Student: Let's discuss a nanobody meant to bind a MoaD family protein from Methanosarcinaceae. What is this target, and where is the site?

Tutor: MoaD proteins are small sulfur carriers with a ubiquitin-like fold, used in making the molybdenum cofactor. The site is mostly strands and loops. At its centre are the target's Phe9, Phe62 and Phe87, with Lys7, Arg13 and Glu83 adding charge. Around them lie Tyr58, Asn60, Gly64 and Gly65's loop, and the tail from Pro89 to Gly93.

Student: Here are the sequences, numbered sequentially along each chain.
Target: MANVKVKLFANLREIAQTSSLSLTGDSVKEVLLSLTEQYPALKELVFEAGTDAKLCGYINVFLNGNNIKHMEGLETVLSDDDELGIFPPVSGG
Starting nanobody: QVQLQESGGGLVQAGGSLRLSCAASGSIGDNYLLGWYRQAPGKQRELVAVIHGDYINYADSVKGRFTISRDNAKNTVYLQMDSLRPEDTAVYYCNAIDLDDGFPEYWGQGTQVTVSS

The predicted pose of the binder on its target:
């Protein structure tokens, strides 16, 4: 499993009470699941209601400077020392 | 390291327009997420608009009234604010995040926008 640094921006920092953390996972989906398990208040901001298979339409996730919507989305494979930036829904989603 | 300088704030009547500019002193490559935030008195800073490549998003409260844009040749990001309302009164901050280098975040000093009724 890859060790990945996750950076939280805007109001996500206040919800999680941190601006960054280290998580492990082999895919973006696995890391985001770990994030939302550790911080359940983020789950409805990150994933569509009732599923962990689809990102909320207002959330954006960047891997090392690239939006994952231009990659393999949640199935994007991660390597050690990768960095994910997570940007919140704007104005309540 | 990037330094950001906002300009274009001021006093305007409701229904009016302003254009904010944010000039960067360092290179802003395609890997920067650029945005505008605002903070009204007694409130938390909130995201207004972001731009990265073809990704553009706005706060619901400003959709259809505000437009973010970028001029890469001038290292400048803009916020065109139309149909301004008194509730748009806030200090507006430019923000840049280098998505390719550990996500360092840079802020401008802010520019005051005051919308009078």
């Amino acid at each position: 499993m890859a060790n990945v640094k996750v950076k939280l921006f805007a109001n996500l920092r206040e919800i999680a009470q941190t601006s960054s953390l280290s998580l492990t996972g082999d895919s973006v989906k696995e890391v985001l699941l770990s994030l939302t398990e550790q911080y359940p208040a983020l789950k409805e901001l990150v994933f569509e209601a009732g599923t962990d298979a689809k990102l909320c339409g207002y959330i954006n996730v960047f891997l090392n400077g690239n939006n994952i919507k231009h990659m393999e989305g949640l199935e994007t494979v991660l390597s050690d020392d990768d960095e994910l930036g997570i940007f919140p829904p704007v104005s309540g989603g | 390291q990037v330094q950001l300088q906002e300009s274009g704030g001021g006093l305007v009547q409701a229904g009016g327009s302003l254009r904010l500019s944010c000039a960067a002193s360092g290179s802003i490559g395609d890997n920067y997420l650029l945005g505008w935030y605002r903070q009204a008195p007694g409130k938390q800073r909130e995201l207004v608009a972001v731009i990265h490549g073809d990704y553009i998003n706005y706060a619901d409260s400003v959709k259809g009234r505000f437009t973010i844009s970028r001029d890469n040749a001038k290292n400048t990001v803009y916020l065109q604010m139309d149909s301004l309302r008194p509730e748009d009164t806030a200090v507006y901050y430019c923000n840049a995040i280098d998505l390719d280098d550990g996500f360092p975040e840079y802020w401008g000093q802010g520019t005051q926008v005051t919308v009078s009724s």

Tutor: One caution: the structures and binding effects we discuss are all computed, plausible perhaps, but never measured.

Student: Say we engineer I97W into the binder, in CDR3. Gain, loss, or no real change in binding?

Tutor: Loss, by prediction. The model settles on no reliable placement for the starting nanobody, nor for this mutant, so there are no contacts to explain the result. Trp is much bulkier than Ile, which may matter, but that is only an inference. The starting sequence remains the parent sequence.

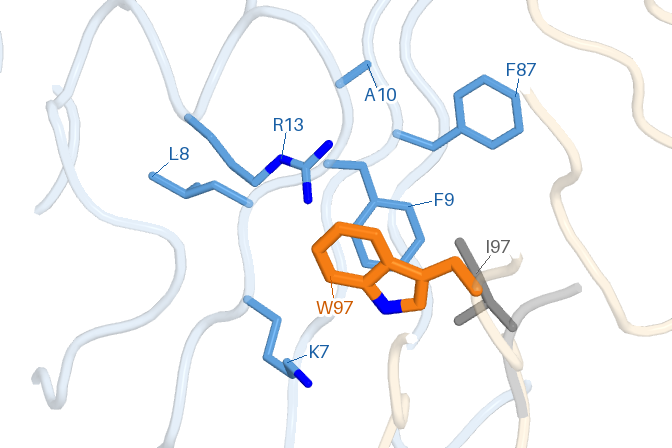
I97W in close-up, with the old side chain in gray, the new one in orange and the target's Lys7, Phe9, Arg13 and Phe87 among the residues in blue. Only one of the repeated predictions is pictured each time, with dashes for its possible hydrogen bonds; the description keeps to bonds found in a majority of the models.

Student: Next is CDR1. If I introduce L33F, does predicted binding go down?

Tutor: No, it goes up, and by a large margin. Leu33 has no reliable placement to describe, whereas the mutant gets a confident one, with Phe33 against the target's Asn60, Phe62 and Phe87. An aromatic ring probably suits a surface that is itself rich in aromatic rings. L33F joins the parent sequence.

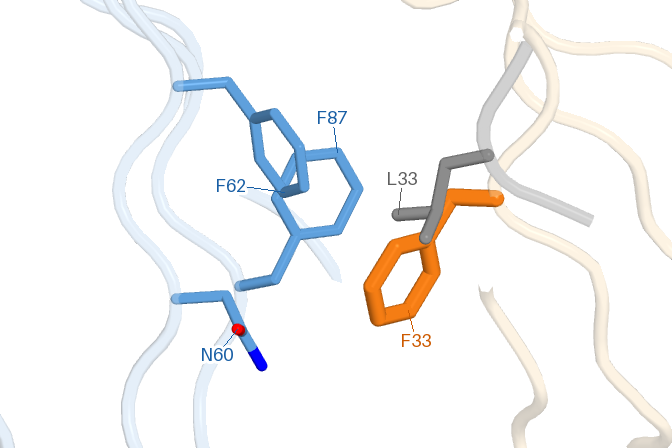
L33F in close-up, with the target's Asn60, Phe62 and Phe87.

Student: Would Y55L/G102T, in CDR2 and CDR3, disrupt binding to the target?

Tutor: Yes, the model expects weaker binding. In the parent sequence, the Tyr55 side chain hydrogen-bonds to the backbone of the target's Tyr58 and touches Asn60. Leu55 instead meets Val90 and Ser91, and the whole binder shifts. Residue 102 keeps its backbone hydrogen bond to Lys7. Tyr37 and Ile56 gain hydrogen bonds, but Phe33 loses Asn60 and Phe62, and Leu47 loses Val90. Phe33's weaker hold on the aromatic patch may explain the drop, though the two swaps can't be separated. The parent sequence stays.

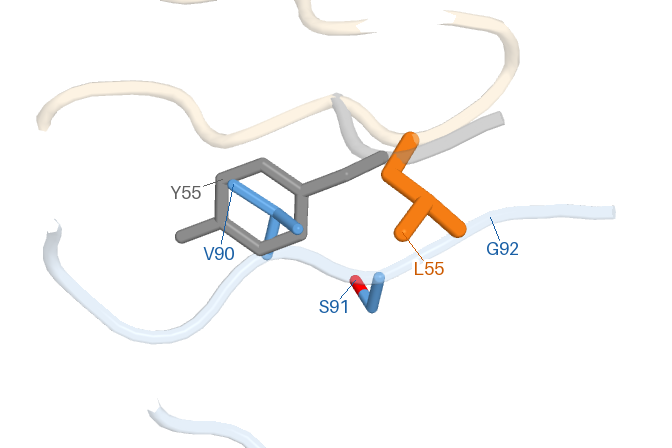
Y55L in close-up, the old binder laid onto the new pose, with the target's Val90, Ser91 and Gly92.

Student: Comment on whether F33L/G102R favours or disfavours binding to the target.

Tutor: It disfavours binding, strongly, according to the prediction. Phe33 covers Asn60, Phe62 and Phe87, and Gly102 holds Lys7 through its backbone; with both swaps, the model loses confidence in any placement. Leu33 already ranks far below Phe33 in an earlier comparison, so that swap could account for much of the damage. What Arg102 contributes can't be isolated. The parent sequence is unchanged.

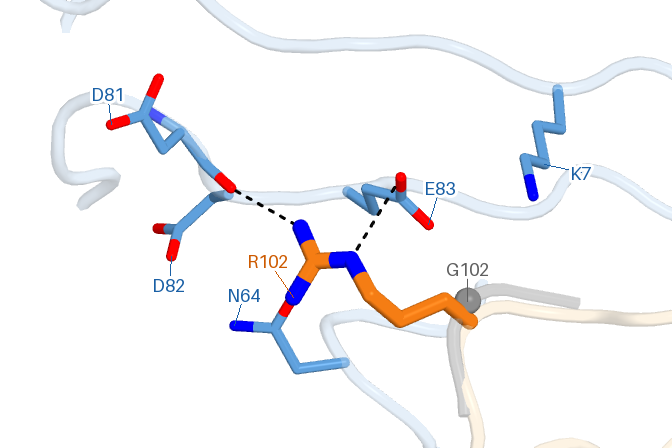
G102R in close-up, with the target's Lys7, Asn64, Asp81, Asp82 and Glu83.

Student: Does I97T/L99F, both in CDR3, improve binding, or is it a liability?

Tutor: It's a liability, and a large one in the predictions. Ile97 rests on the target's Phe9 and Phe87. Leu99 touches Phe62 and Phe87, and pairs backbone to backbone with Gly65. The mutant has no trustworthy placement. Thr is more polar than Ile, and Phe is larger than Leu; either change might hurt, but this pair can't say which does. We keep the parent sequence.

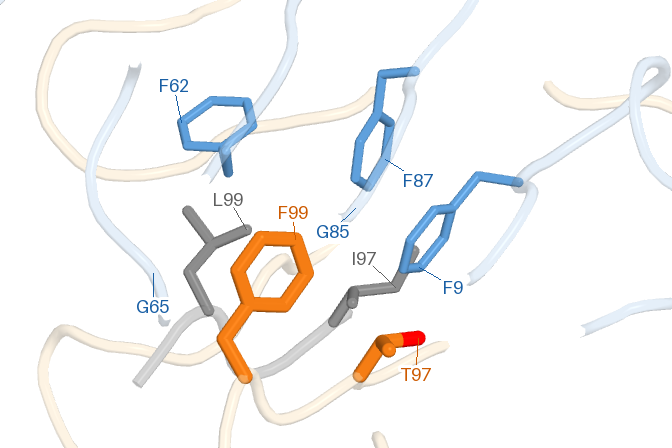
L99F and I97T in close-up, with the target's Phe9, Phe62, Gly65, Gly85 and Phe87.

Student: Relative to the parent sequence, is the N57Q/I97V mutant a tighter or a looser binder of the target?

Tutor: Tighter, by a wide predicted margin. In CDR2, the Asn57 side chain touches Val90 and hydrogen-bonds to its backbone. Gln57 keeps both and also reaches Tyr58 and Pro89, probably because it is longer. Val97 still rests on Phe9 and Phe87, while Phe103 loses a contact with Phe87. The swaps arrive together, so neither earns sole credit. Both enter the parent sequence.

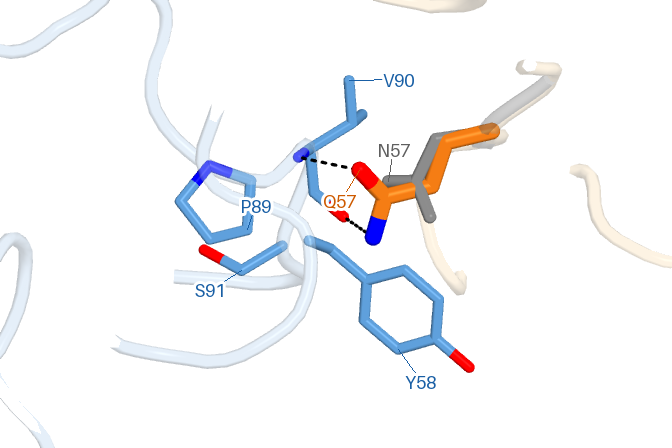
N57Q in close-up, with the target's Tyr58, Pro89, Val90 and Ser91.

Student: Say we engineer V97M/L99W. Gain, loss, or no real change in binding?

Tutor: A large loss is predicted. Val97's contacts with Phe9 and Phe87, and Leu99's with Phe62, Phe87 and the Gly65 backbone, give way to an uncertain placement. Both new side chains are bigger than the old ones, so crowding is a reasonable guess, with no way to apportion blame. The parent sequence stands.

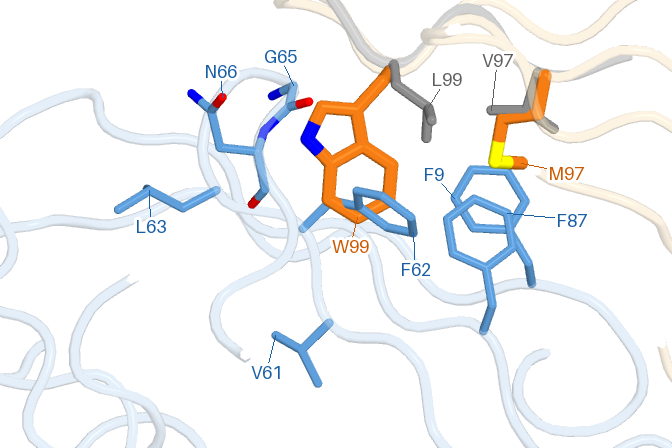
L99W and V97M in close-up, the mutant laid onto the earlier design's pose, with the target's Phe9, Phe62, Gly65 and Phe87.

Student: If I introduce Y55F/D100R, does predicted binding go down?

Tutor: No, it goes up, clearly though not hugely. The contacts don't explain why. Phe55 still touches Asn60, but lacks the hydroxyl, and both the hydrogen bond to the backbone of Tyr58 and the contact with that residue disappear. Residue 100, in CDR3, makes only slight contact with Gly65 as either Asp or Arg. The two swaps can't be told apart, and both are carried forward into the parent sequence.

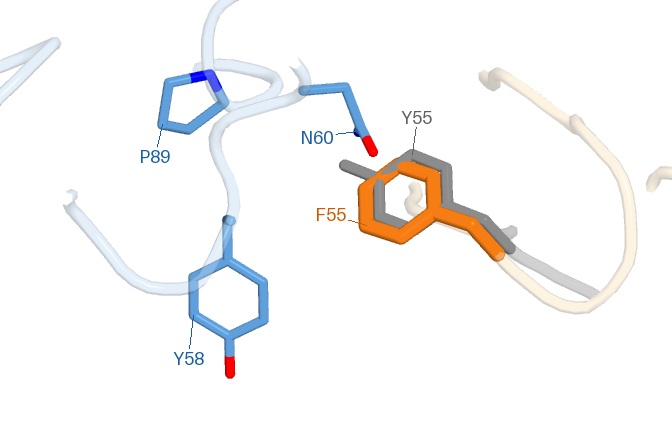
Y55F in close-up, with the target's Tyr58, Asn60 and Pro89.

Student: Would Q57V/F103M disrupt binding to the target?

Tutor: Yes, severely, in the model's view. Gln57 touches Tyr58, Pro89 and Val90 and hydrogen-bonds to the Val90 backbone, which the side chain of Val cannot do. Phe103, in CDR3, spans Lys7, Phe9, Phe62, Glu83, Leu84 and Gly85; Met has no aromatic ring to offer there. Either loss could matter, and the mutant has no dependable placement to settle it. The parent sequence remains.

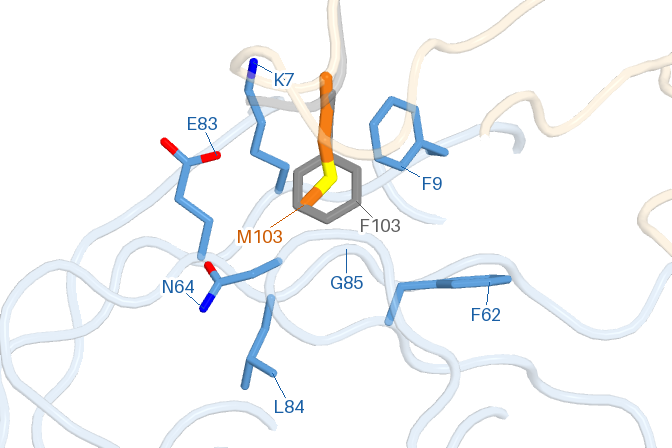
F103M in close-up, with the target's Lys7, Phe9, Phe62, Glu83, Leu84 and Gly85.

Student: Comment on whether F55E/L99F favours or disfavours binding.

Tutor: It disfavours binding, with a large predicted drop, although this mutant does keep a readable pose. Glu55 trades the contact with Asn60 for a salt bridge to the target's Lys69. Phe99 touches Phe9, Phe62 and Phe87, but the backbone pairing with Gly65 is gone. Elsewhere, Val50 loses Val90, and Gln57 loses Tyr58 and Pro89. The new salt bridge apparently doesn't make up for these losses, whichever swap causes them. No change to the parent sequence.

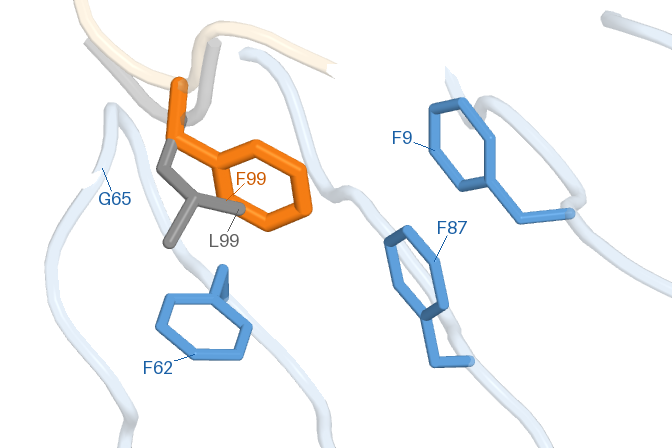
L99F in close-up, with the target's Phe9, Phe62, Gly65 and Phe87.

Student: Does F33Y/L99F improve binding, or is it a liability?

Tutor: A liability, and a large one by prediction. Phe33's contacts with Asn60, Phe62 and Phe87, and Leu99's with Phe62, Phe87 and Gly65, can no longer be placed with confidence. Tyr33 stays aromatic and adds only a hydroxyl, so the bulkier residue at 99 looks the likelier culprit, but this pair alone doesn't prove it. The parent sequence holds.

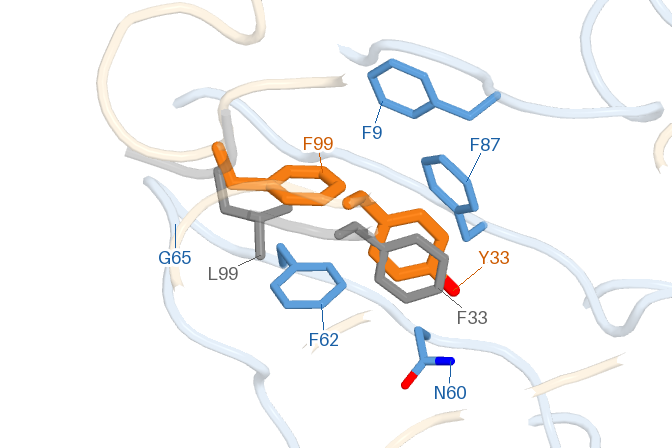
L99F and F33Y in close-up, with the target's Phe9, Asn60, Phe62, Gly65 and Phe87.

Student: Is the R100K/G102P mutant a tighter or a looser binder than the parent sequence?

Tutor: Much looser, the predictions say, and again without a reliable placement. Arg100 has only slight contact with Gly65, and Lys keeps its positive charge. Gly102 uses its backbone to hydrogen-bond with Lys7, and proline restricts both backbone flexibility and hydrogen bonding. That makes G102P the natural suspect, though the swaps aren't tested apart here. The parent sequence carries on.

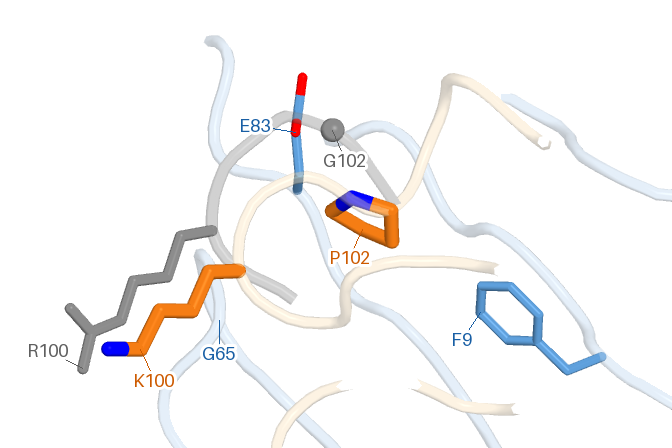
G102P and R100K in close-up, with the target's Phe9, Gly65 and Glu83.

Student: Now V97T by itself. Gain, loss, or no real change?

Tutor: A loss is predicted, plain but not drastic. Thr97 still touches Phe9 and Phe87, and Phe103 even gains a contact with Phe87, so the contact list doesn't reveal the problem. Thr is close to Val in size but more polar, which may suit two Phe side chains less well. Val97 stays in the parent sequence.

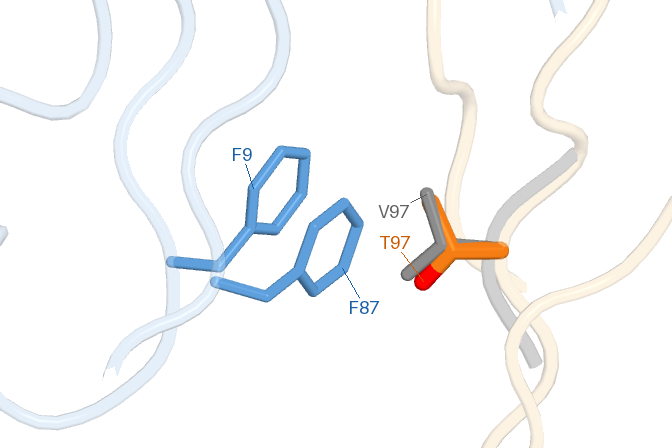
V97T in close-up, with the target's Phe9 and Phe87.

Student: If I introduce F33Y/F103W, does binding go down?

Tutor: Yes, it drops in the model, by a plain margin. That may seem odd, since Tyr33 keeps its neighbours and adds a hydrogen bond to Asn60, while Trp103 keeps all of Phe103's contacts and adds one to Glu83. But Gly102 loses its backbone hydrogen bond to Lys7, and Glu105 loses touch with Phe9. Perhaps the larger Trp disturbs its neighbours; the pair leaves that open. The parent sequence stays put.

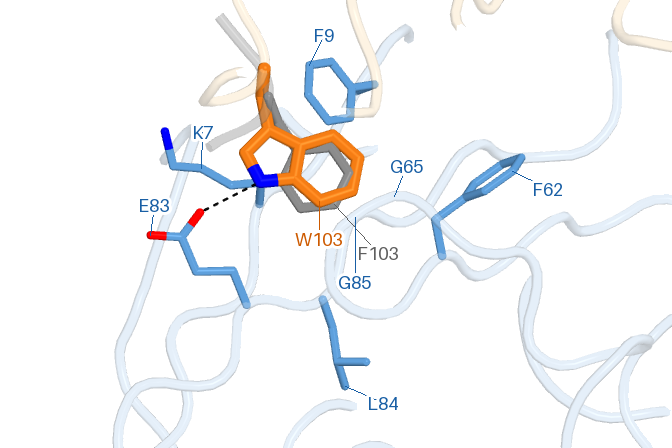
F103W in close-up, with the target's Lys7, Phe9, Phe62, Glu83 and Leu84.

Student: Would F33Y alone disrupt binding to the target?

Tutor: No, predicted binding looks undisturbed. Tyr33 still covers Asn60, Phe62 and Phe87 and gains the hydrogen bond to Asn60, while Phe103 picks up Phe87. One possible reason for the lack of benefit is that the hydroxyl gives up contact with water to make its new bond. With no improvement, Phe33 stays in the parent sequence.

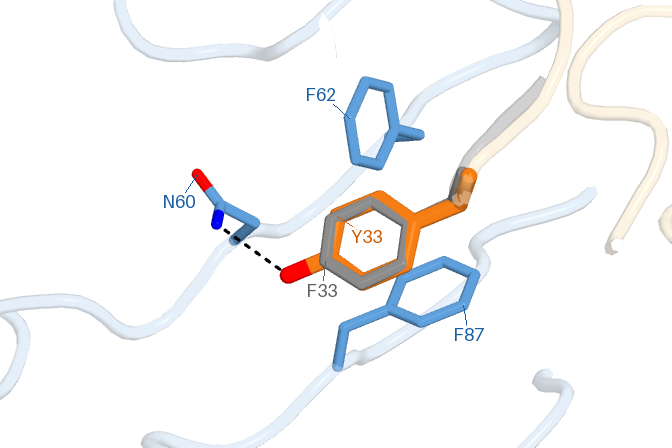
F33Y in close-up, with the target's Asn60, Phe62 and Phe87.

Student: And F33Y/G102S: does it favour or disfavour binding?

Tutor: It does neither, as far as the model can tell. Tyr33 behaves as it does alone. Ser102 keeps the backbone hydrogen bond to Lys7 and adds another to Glu83, yet the ranking barely moves. A small residue seems tolerable at 102, at least alongside Tyr33. The parent sequence is retained.

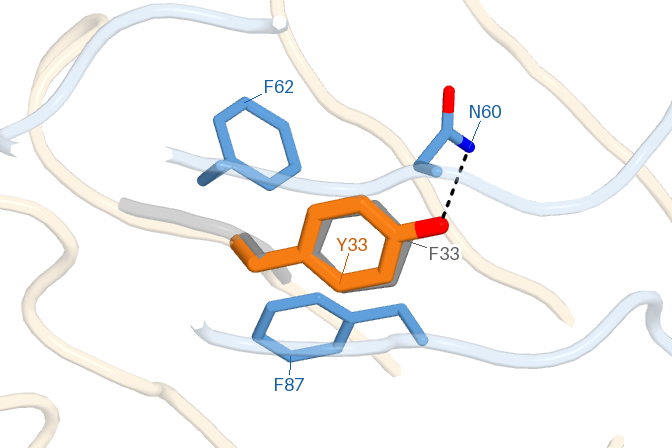
F33Y in close-up, from the mutant that also carries G102S, with the target's Asn60, Phe62 and Phe87.

Student: Does F33I/F103V improve binding, or is it a liability?

Tutor: It's a serious liability in the predictions. Phe33 and Phe103 together cover much of the site, from Lys7 and Phe9 through Asn60 and Phe62 to Glu83 and Phe87. Ile and Val are smaller and have no rings, so they probably cover it less well, and no confident placement emerges. The separate effects remain unknown. The parent sequence is kept.

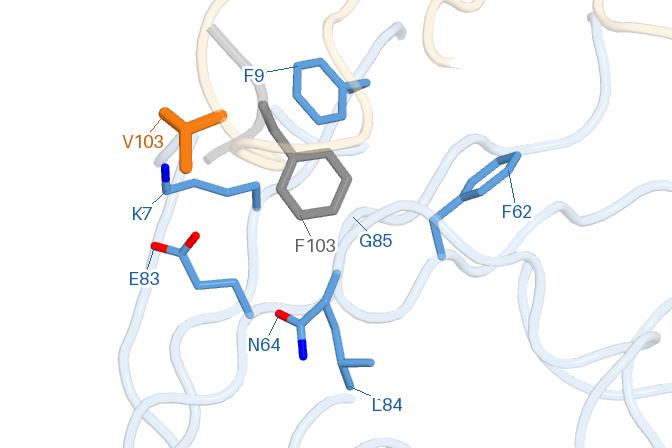
F103V in close-up, the mutant laid onto the earlier design's pose, with the target's Lys7, Phe9, Phe62, Glu83, Leu84 and Gly85.

Student: What about L99F on its own, tighter or looser?

Tutor: Far looser, by prediction. This isolates the swap: Leu99's contacts with Phe62 and Phe87, and its backbone pairing with Gly65, give way to an unreliable placement. Phe is hydrophobic too, so its larger size is the likelier problem. The parent sequence is unchanged.

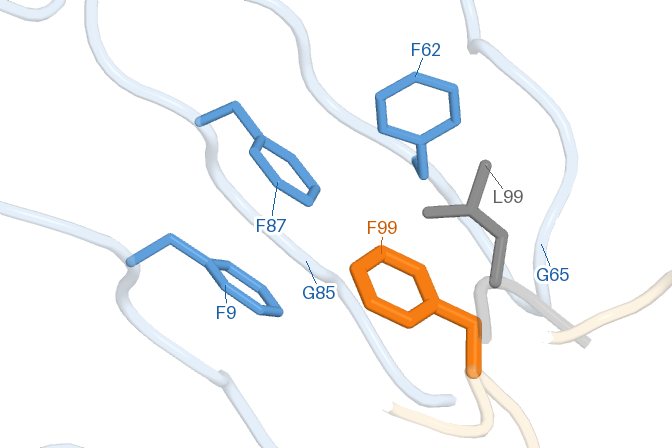
L99F in close-up, with the target's Phe9, Phe62, Gly65, Gly85 and Phe87.

Student: So which design ranks best overall?

Tutor: The parent sequence as it now stands, carrying L33F, Y55F, N57Q, I97V and D100R. It is predicted to bind far better than the starting nanobody, with a confident interface.
Final nanobody: QVQLQESGGGLVQAGGSLRLSCAASGSIGDNYFLGWYRQAPGKQRELVAVIHGDFIQYADSVKGRFTISRDNAKNTVYLQMDSLRPEDTAVYYCNAVDLRDGFPEYWGQGTQVTVSS

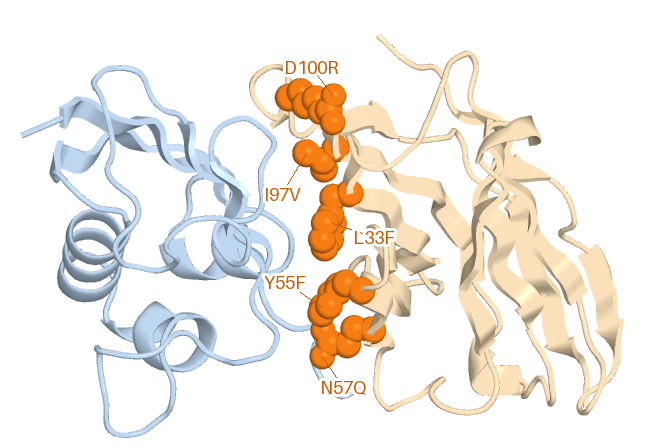
The whole final complex, with the target in pale blue, the binder in pale orange and the side chains that differ from the start as orange spheres.

Student: What does this target want from a binder, then?

Tutor: The predictions favour an aromatic residue at 33, over Asn60, Phe62 and Phe87: Phe and Tyr rank alike, and Leu falls far behind. At 97, facing Phe9 and Phe87, they favour a compact hydrophobic such as Val; Thr is worse even alone, and larger residues fare badly, though Met is seen only in a pair. At 99, keep Leu, since Phe alone is very costly.

The evidence is softer elsewhere, because the swaps come in pairs. Phe103 covers the most ground, and every mutant replacing it ranks lower. Gln57 suits the Tyr58 to Val90 stretch, with a side chain that can both reach and hydrogen-bond. Phe works at 55, while mutants with Leu or Glu there lose. At 102, stay small: Gly, perhaps Ser, holds Lys7 through the backbone, and mutants with Thr, Arg or Pro all do worse. Glu105 forms a salt bridge with Arg13 and touches Phe9, so it seems worth keeping, though no swap tests it. Residue 100 makes little contact, and its role stays unclear.

Above all, avoid giving up the rings at 33 and 103, adding bulk at 99, or counting on an extra hydrogen bond to improve binding by itself.